# Reading the interface between a nanobody and a DUF4258 protein

The starting design is a nanobody (VHH) modelled against a DUF4258 domain-containing protein, which it touches with all three CDR loops and part of its framework.

Starting nanobody: EVQLVESGGGLVQAGGSLGLSCSASGLTITEFIMGWYRQAPGKQREFVARISVTGSTGYADTVKGRFTISRDNAKNTVYLQMNSLKPEDTAVYYCSSFNLGGGLYWGQGTLVTVSS

Target: MEPTPITDYILTPHAQWELSRRSLSEATIHAILSAPEQRFEVRPGRFVLQSKVVSAHPGKTVLVRVFVDVDRTPAEVVTAYQTSKIAKYWRDDR

Backbone model:
């Protein structure tokens, strides 16, 4: 059961500003959305796509979470952030 | 030192198949999002395929169904199997790795030429 990627998307100007402020690149967004580890709906039409990635400190894993409105074409990235609190957000399949 | 070394490029006839390899050193491929990009002459580098740390895959629409990304963790190597090749697939193919600190890193590339 592999999560469906999102490759047809745009970043709104607000999302671009937010990502710059958080030091998250569009390359990061693409890396997550093109091969997400988990994808689930957080409200009607809005999904989170998320993956574990290695941080600037080798051997330290963080979770990058990308929020996307899919009720439009192209899909719209609304925000993203990274977090060390993986257990809080990582969905166990059981 | 991180090195990504691509191999397997060459000349192939349209409709043919070709397998690319990317040997990684200085990183463990299961800890990175690994992938392939390509750049045709005079064009921007474009996404081809990606494999996540857990093995989930994603593909550009232009190659979906024809290309397959995979990895061999014991050999620390990523592969791109390319089938049903078209002249439009002619490009230099780059192996990539991604993490937050380093961003998107590239190998030197391997040339694939598809003739009609």
């Amino acid at each position: 059961m592999e999560p469906t990627p999102i490759t047809d998307y745009i970043l709104t100007p607000h999302a671009q500003w937010e990502l710059s402020r958080r030091s998250l690149s569009e390359a990061t967004i693409h890396a997550i959305l093109s091969a997400p580890e988990q994808r689930f709906e957080v409200r009607p039409g809005r999904f989170v796509l998320q993956s574990k990635v290695v941080s600037a400190h080798p051997g330290k894993t963080v979770l990058v979470r990308v929020f996307v409105d899919v009720d439009r074409t192209p899909a719209e990235v609304v925000t993203a952030y990274q977090t060390s609190k993986i257990a809080k957000y990582w969905r166990d399949d059981r | 030192e991180v090195q990504l070394v691509e191999s397997g490029g060459g000349l192939v006839q349209a409709g043919g198949s070709l397998g690319l390899s990317c040997s990684a050193s200085g990183l463990t491929i299961t800890e990175f999002i690994m992938g392939w990009y390509r750049q045709a002459p005079g064009k921007q580098r474009e996404f081809v395929a990606r494999i996540s740390v857990t093995g989930s895959t994603g593909y550009a629409d232009t190659v979906k169904g024809r290309f397959t990304i995979s990895r061999d963790n014991a050999k620390n190597t990523v592969y791109l199997q390319m089938n049903s090749l078209k002249p439009e697939d002619t490009a230099v193919y780059y192996c990539s790795s991604f993490n937050l600190g380093g961003g998107l890193y590239w190998g030197q590339g391997t040339l694939v030429t598809v003739s009609s």

Every structure and outcome here is a computed prediction, not a measurement. Numbering is sequential along each chain, without an antibody scheme.

The binder's framework Phe47 and CDR2 Arg50 meet a target helix at His30 and Ser34, while CDR1 Ile33 and CDR3 Phe98 cover target Ala31 and Val53. CDR2 Thr54 and Thr57 hydrogen-bond to target Glu37 and Glu2, respectively, and CDR3 Leu100 pairs backbones with target Val54. Each mutant is compared with the baseline, the best design so far.

## 1. Mutant E31M/T57N/G101P

Problem: Is E31M/T57N/G101P predicted to bind more strongly, more weakly or the same?

Solution: More weakly, so the baseline stays. In CDR2, Asn57 loses threonine's hydrogen bond to target Glu2, and binder Leu100 leaves target Val64. New packing by CDR1 Met31 and CDR3 Pro101, on target Val54 and Ala56, apparently fails to compensate.

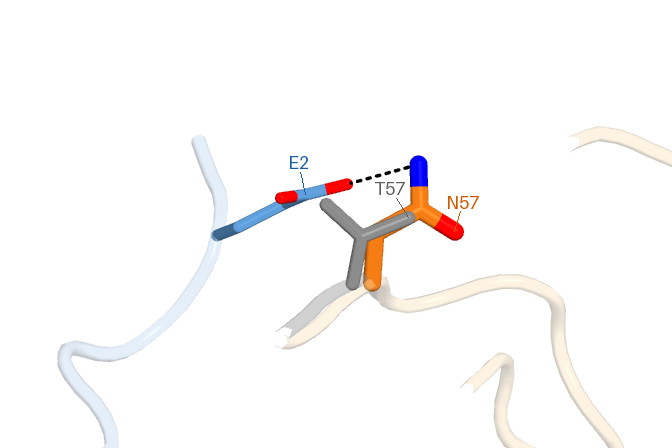
T57N beside target Glu2, with the old side chain gray, the new orange and the target blue. Throughout, dashed lines are the polar contacts of just the one model drawn; a bond that most other predictions lack is treated as absent in the text.

## 2. Mutant R50K/G58F/N99T

Problem: What is the expected effect of R50K/G58F/N99T?

Solution: It is expected to diminish binding greatly. The mutations replace the helix-binding Arg50, enlarge CDR2 Gly58 beside target Ser34, and alter CDR3 Asn99, which touches target Val54. No reliable pose emerges, so contacts cannot identify the cause.

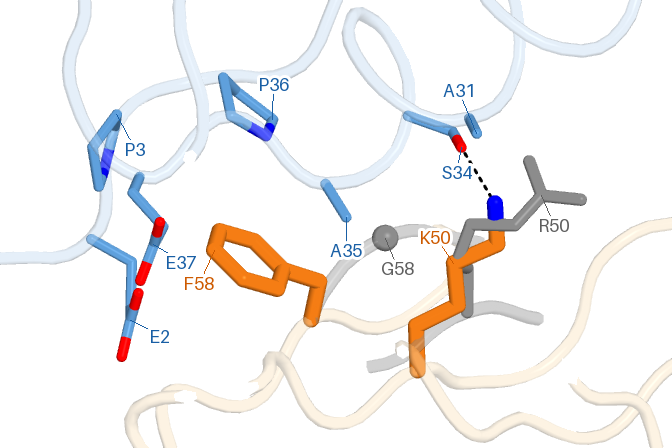
R50K/G58F near target Ala31, Ser34 and Ala35.

## 3. Mutant G101T

Problem: Does G101T improve affinity?

Solution: Yes, predicted affinity improves greatly, and this becomes the baseline. Gly101 only grazes the target, whereas Thr101 hydrogen-bonds to target Ser55's backbone through both backbone and side chain. Threonine may also steady CDR3. In CDR1, Phe32 gains packing against target Val54 and His57.

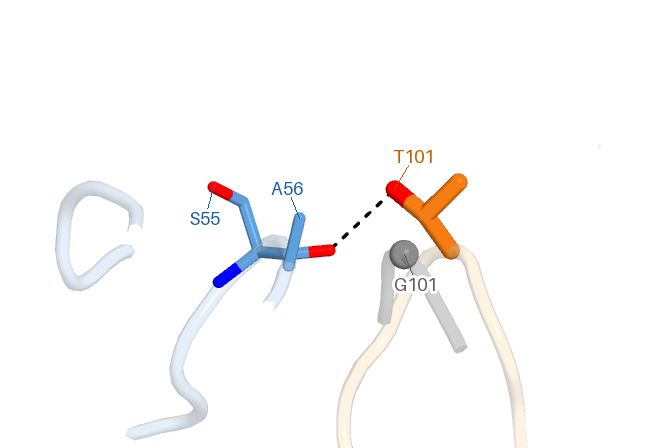
G101T beside target Ser55 and Ala56.

## 4. Mutant F32Y/G58L/Y59K

Problem: A colleague thinks F32Y/G58L/Y59K binds more poorly than the baseline. Do the predictions agree?

Solution: Yes, far more poorly. Binder residue 32 loses target Val54 and His57, and CDR2 Leu58 and Lys59 find no lasting contact. The pose shifts, taking binder Phe47 off the helix. Crowding at position 58 is plausible, though this mutant does not isolate it.

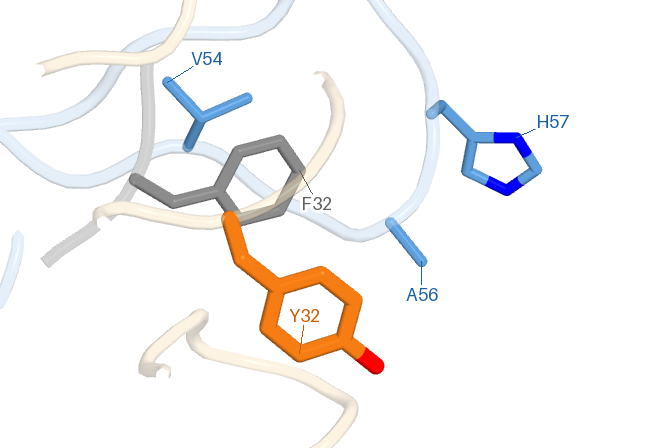
F32Y with target Val54, Ala56 and His57.

## 5. Mutant F32G/V53T/N99S

Problem: If F32G/V53T/N99S is the only difference from the baseline, does binding remain the same?

Solution: No, predicted binding decreases sharply, leaving no dependable pose. Glycine removes the ring lying against target Val54 and His57. That may matter, but the accompanying CDR2 and CDR3 mutations obscure the cause.

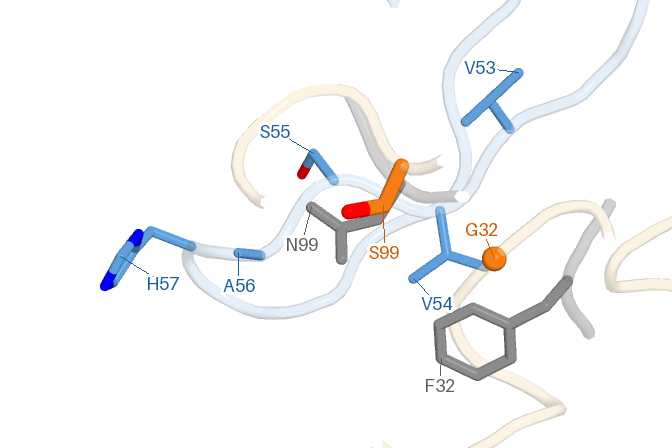
F32G/N99S beside target Val54, Ala56 and His57.

## 6. Mutant N99S

Problem: Is binding better after N99S, or not?

Solution: Better, by prediction, and Ser99 joins the baseline. The smaller CDR3 residue keeps asparagine's contact with target Val54 and gives up Ala56, which does not explain the gain. A useful mutation can thus hide inside a losing combination.

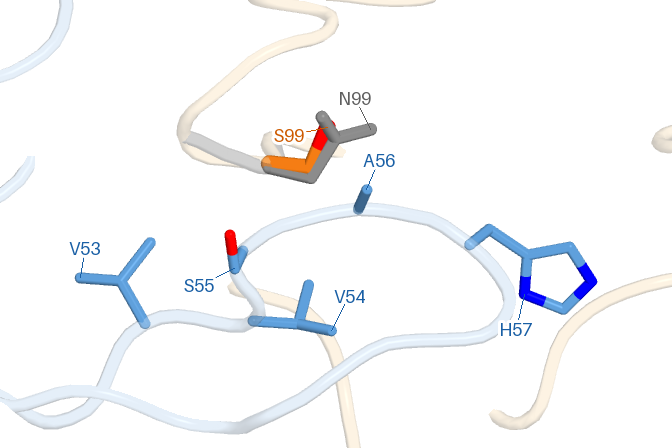
N99S beside target Val54 and Ala56.

## 7. Mutant F32Y/S99N/T101S

Problem: Where does F32Y/S99N/T101S belong: stronger binder, weaker binder or no change?

Solution: A much weaker predicted binder. Ser101 keeps the bonds to target Ser55 and Tyr32 adds one to target His57, but binder Ile33 loses target Val53. Undoing N99S probably contributes, as may losing threonine's methyl group.

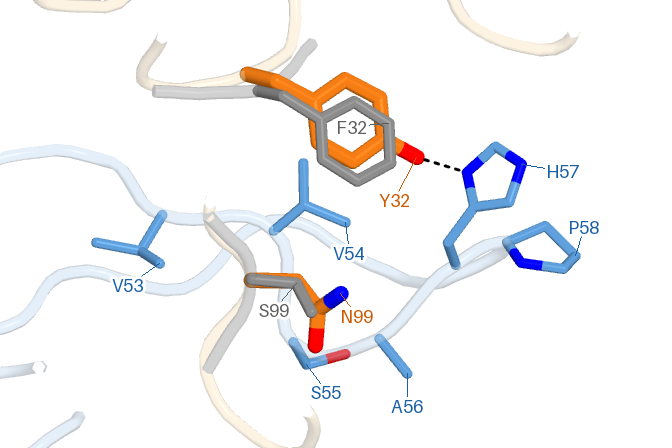
F32Y/S99N near target Val54, Ala56 and His57.

## 8. Mutant F32Y

Problem: What effect should F32Y alone have?

Solution: Essentially none is expected, so the baseline stays. Tyrosine preserves the packing on target Val54 and His57 and adds a hydrogen bond to the latter. That bond may merely repay the cost of taking a hydroxyl out of water.

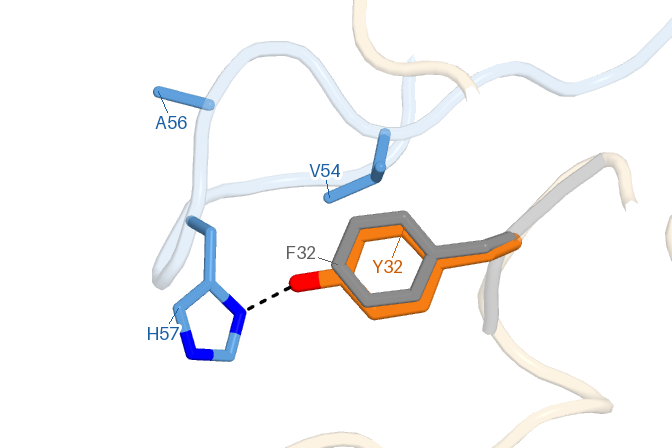
F32Y beside target Val54 and His57.

## 9. Mutant F32Y/T54G/S56K

Problem: Does F32Y/T54G/S56K raise affinity?

Solution: Yes, predicted affinity improves, and all three mutations enter the baseline. In CDR2, Lys56 trades serine's hydrogen bond to target Pro36 for a salt bridge with target Glu2 and packing on Pro3, Pro36 and Glu37. Gly54 loses threonine's side-chain contacts but keeps its backbone bond to target Glu37, which binder Ser52 now also bonds. Since F32Y alone is neutral, the gain probably involves CDR2, where lysine suits the acidic surroundings.

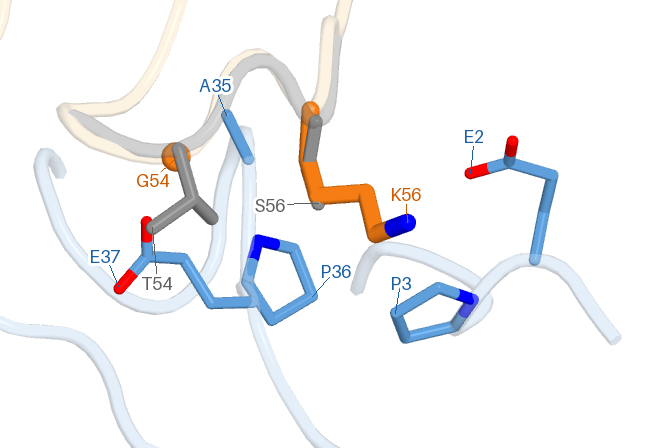
T54G/S56K among target Glu2, Pro3, Pro36 and Glu37.

## 10. Mutant R50V

Problem: Is it true, as a colleague suspects, that R50V binds more poorly?

Solution: No, predicted binding is comparable, and Arg50 stays. Valine gives up hydrogen bonds to target His30 and Ser34 and simply rests against Ser34. Those bonds may be worth little overall, or new contacts by binder Lys56 and Ser99 may compensate.

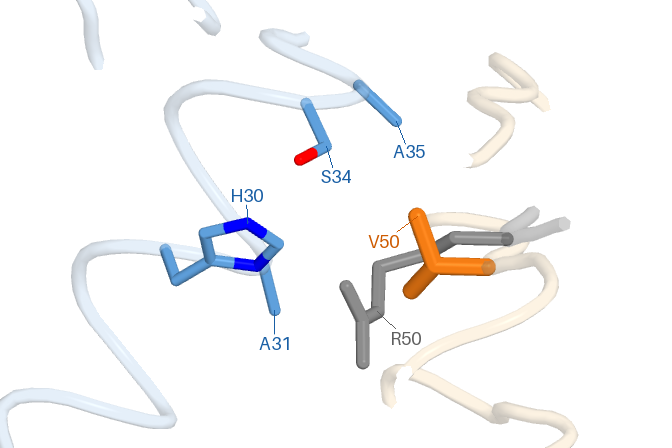
R50V facing target His30, Ala31, Ser34 and Ala35.

## 11. Mutant S99F

Problem: With S99F as the only difference, does binding stay the same?

Solution: No, it is predicted to decrease. Like serine, the ring only skims target residues 54 to 56. Binder Leu100 loses its backbone bond to target Ser55, and binder Ile33 leaves target Val53, suggesting that bulk here disturbs nearby contacts.

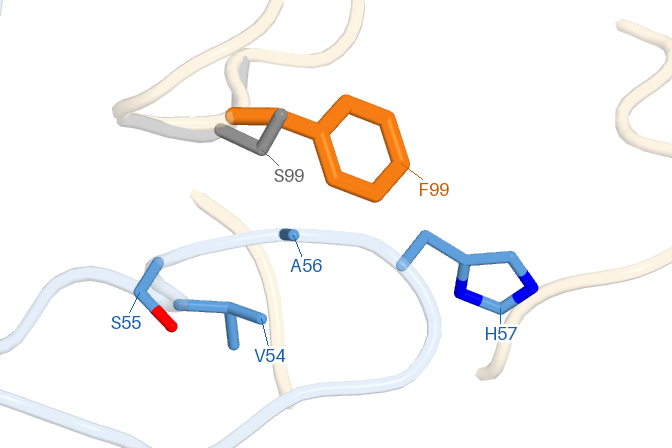
S99F near target Val54, Ser55 and Ala56.

## 12. Mutant L100K

Problem: Is binding better after L100K?

Solution: No, it is predicted to be worse. Lysine adds hydrogen bonds, including one to target Gln82, but loses the backbone pairing with target Ser55. Binder Phe98 also leaves target Thr28 and Ala31. Uncharged leucine may better suit this partly nonpolar site.

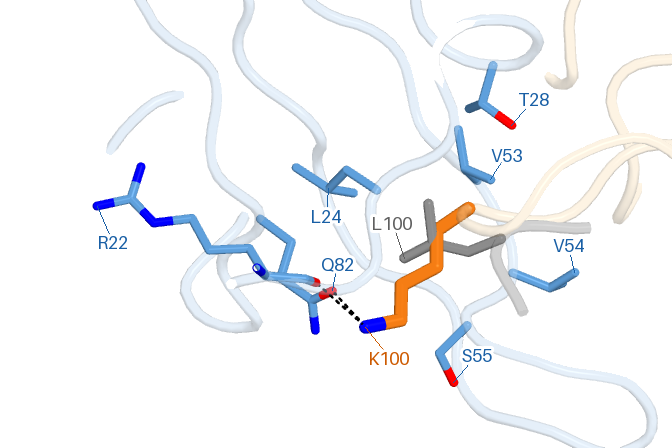
L100K among target Leu24, Thr28, Ser55 and Gln82.

## 13. Mutant G58W

Problem: Does G58W give a stronger binder, a weaker binder or no change?

Solution: A far weaker predicted binder, without a trustworthy pose. Gly58 lies near target Ser34 and Ala35, perhaps leaving no room for tryptophan. The earlier mutants carrying phenylalanine or leucine here fit that reading.

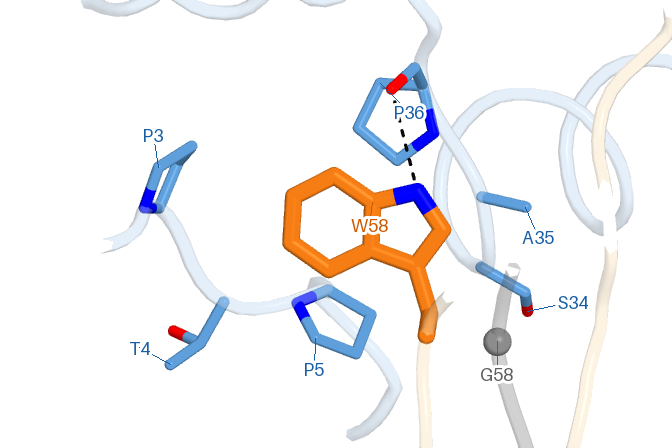
G58W near target Pro5, Ser34 and Ala35.

## 14. Mutant T101Y

Problem: In short, what is T101Y expected to do?

Solution: It is expected to diminish binding greatly. Tyrosine keeps the backbone pairing with target Ser55 and reaches Ala56 and Pro58, but threonine's side-chain bond disappears. The pose shifts, and binder Phe47 loses target His30 and Ser34. The ring probably holds its hydroxyl too far out to substitute.

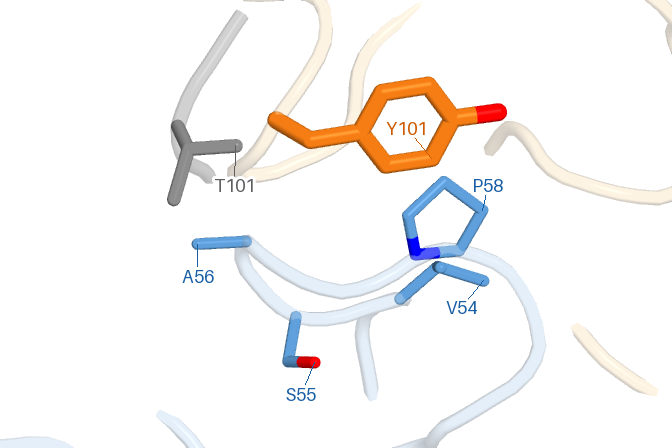
T101Y beside target Ser55, Ala56 and Pro58.

## 15. Mutant G54Q

Problem: Does affinity improve with G54Q?

Solution: No, predicted affinity drops steeply, with no reliable pose to explain why. Gly54 bonds to target Glu37 through its backbone. Threonine also fits here in earlier baselines, so glutamine's length may be the difficulty.

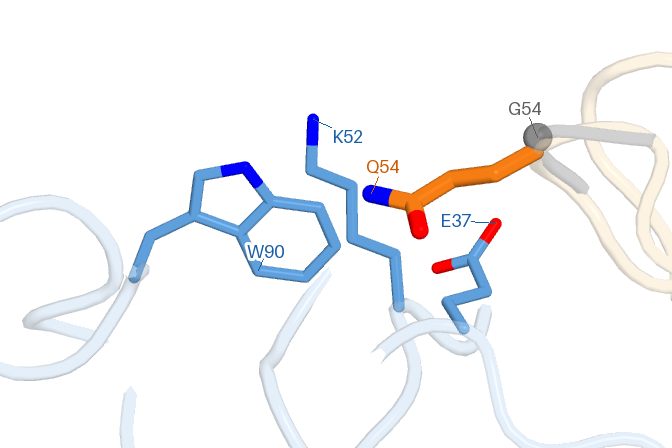
G54Q laid onto the baseline's pose, near target Glu37, Lys52 and Trp90.

## 16. Mutant I33Y/R50Q/G54H

Problem: A colleague expects I33Y/R50Q/G54H to bind more poorly. Is that so?

Solution: Yes, predicted binding is far poorer, despite new contacts. Tyr33 trades target Val53 for contacts including hydrogen bonds to target Ala35 and Ser51. Gln50 keeps a bond to target Ser34 but not His30, and His54 engages target Glu37 and Lys52. Binder Phe98 also leaves target Val53, so lost nonpolar packing may contribute, as may bulk at position 54.

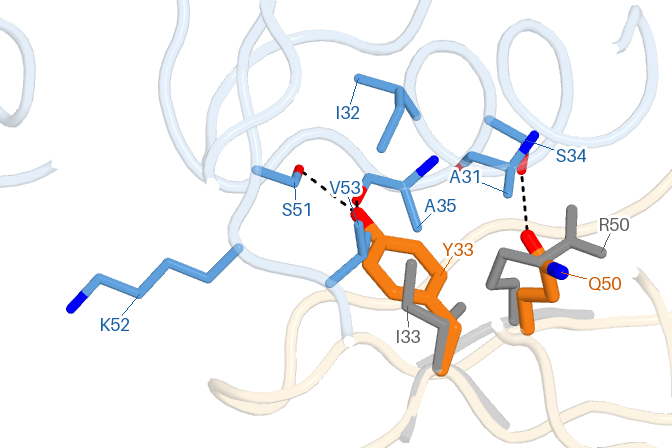
I33Y/R50Q near target Ser34, Ala35, Ser51 and Val53.

## What the target wants

The best design is mutant 9, which carries F32Y/T54G/S56K/N99S/G101T and is predicted to bind far better than the start.

Final nanobody: EVQLVESGGGLVQAGGSLGLSCSASGLTITEYIMGWYRQAPGKQREFVARISVGGKTGYADTVKGRFTISRDNAKNTVYLQMNSLKPEDTAVYYCSSFSLTGGLYWGQGTLVTVSS

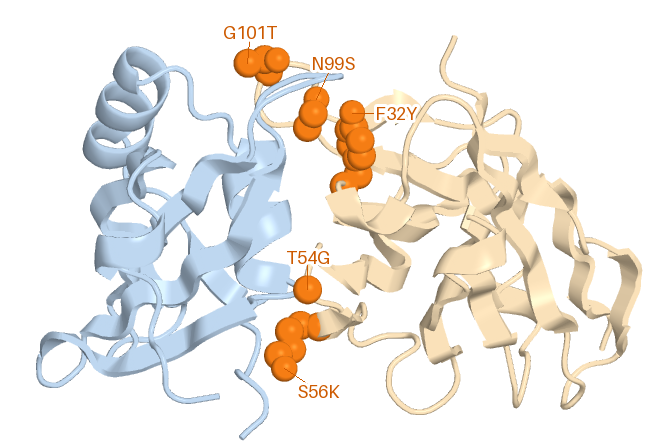
The final complex, target pale blue and binder pale orange, with mutated side chains as orange spheres.

The predictions favor a CDR3 that pairs backbones with target Val54 and Ser55, using threonine at 101, leucine over lysine at 100, and a small serine at 99. Around it, binder Ile33 and Phe98 cover target Val53, Phe47 rests on the helix, and either phenylalanine or tyrosine at 32 meets target His57.

In CDR2, they favor Gly54 and Lys56 together, facing target Glu37 and Glu2, while position 50 accepts arginine or valine. They disfavor large side chains at binder positions 54, 58, 99 and 101, and extra hydrogen bonds that come at the expense of existing packing.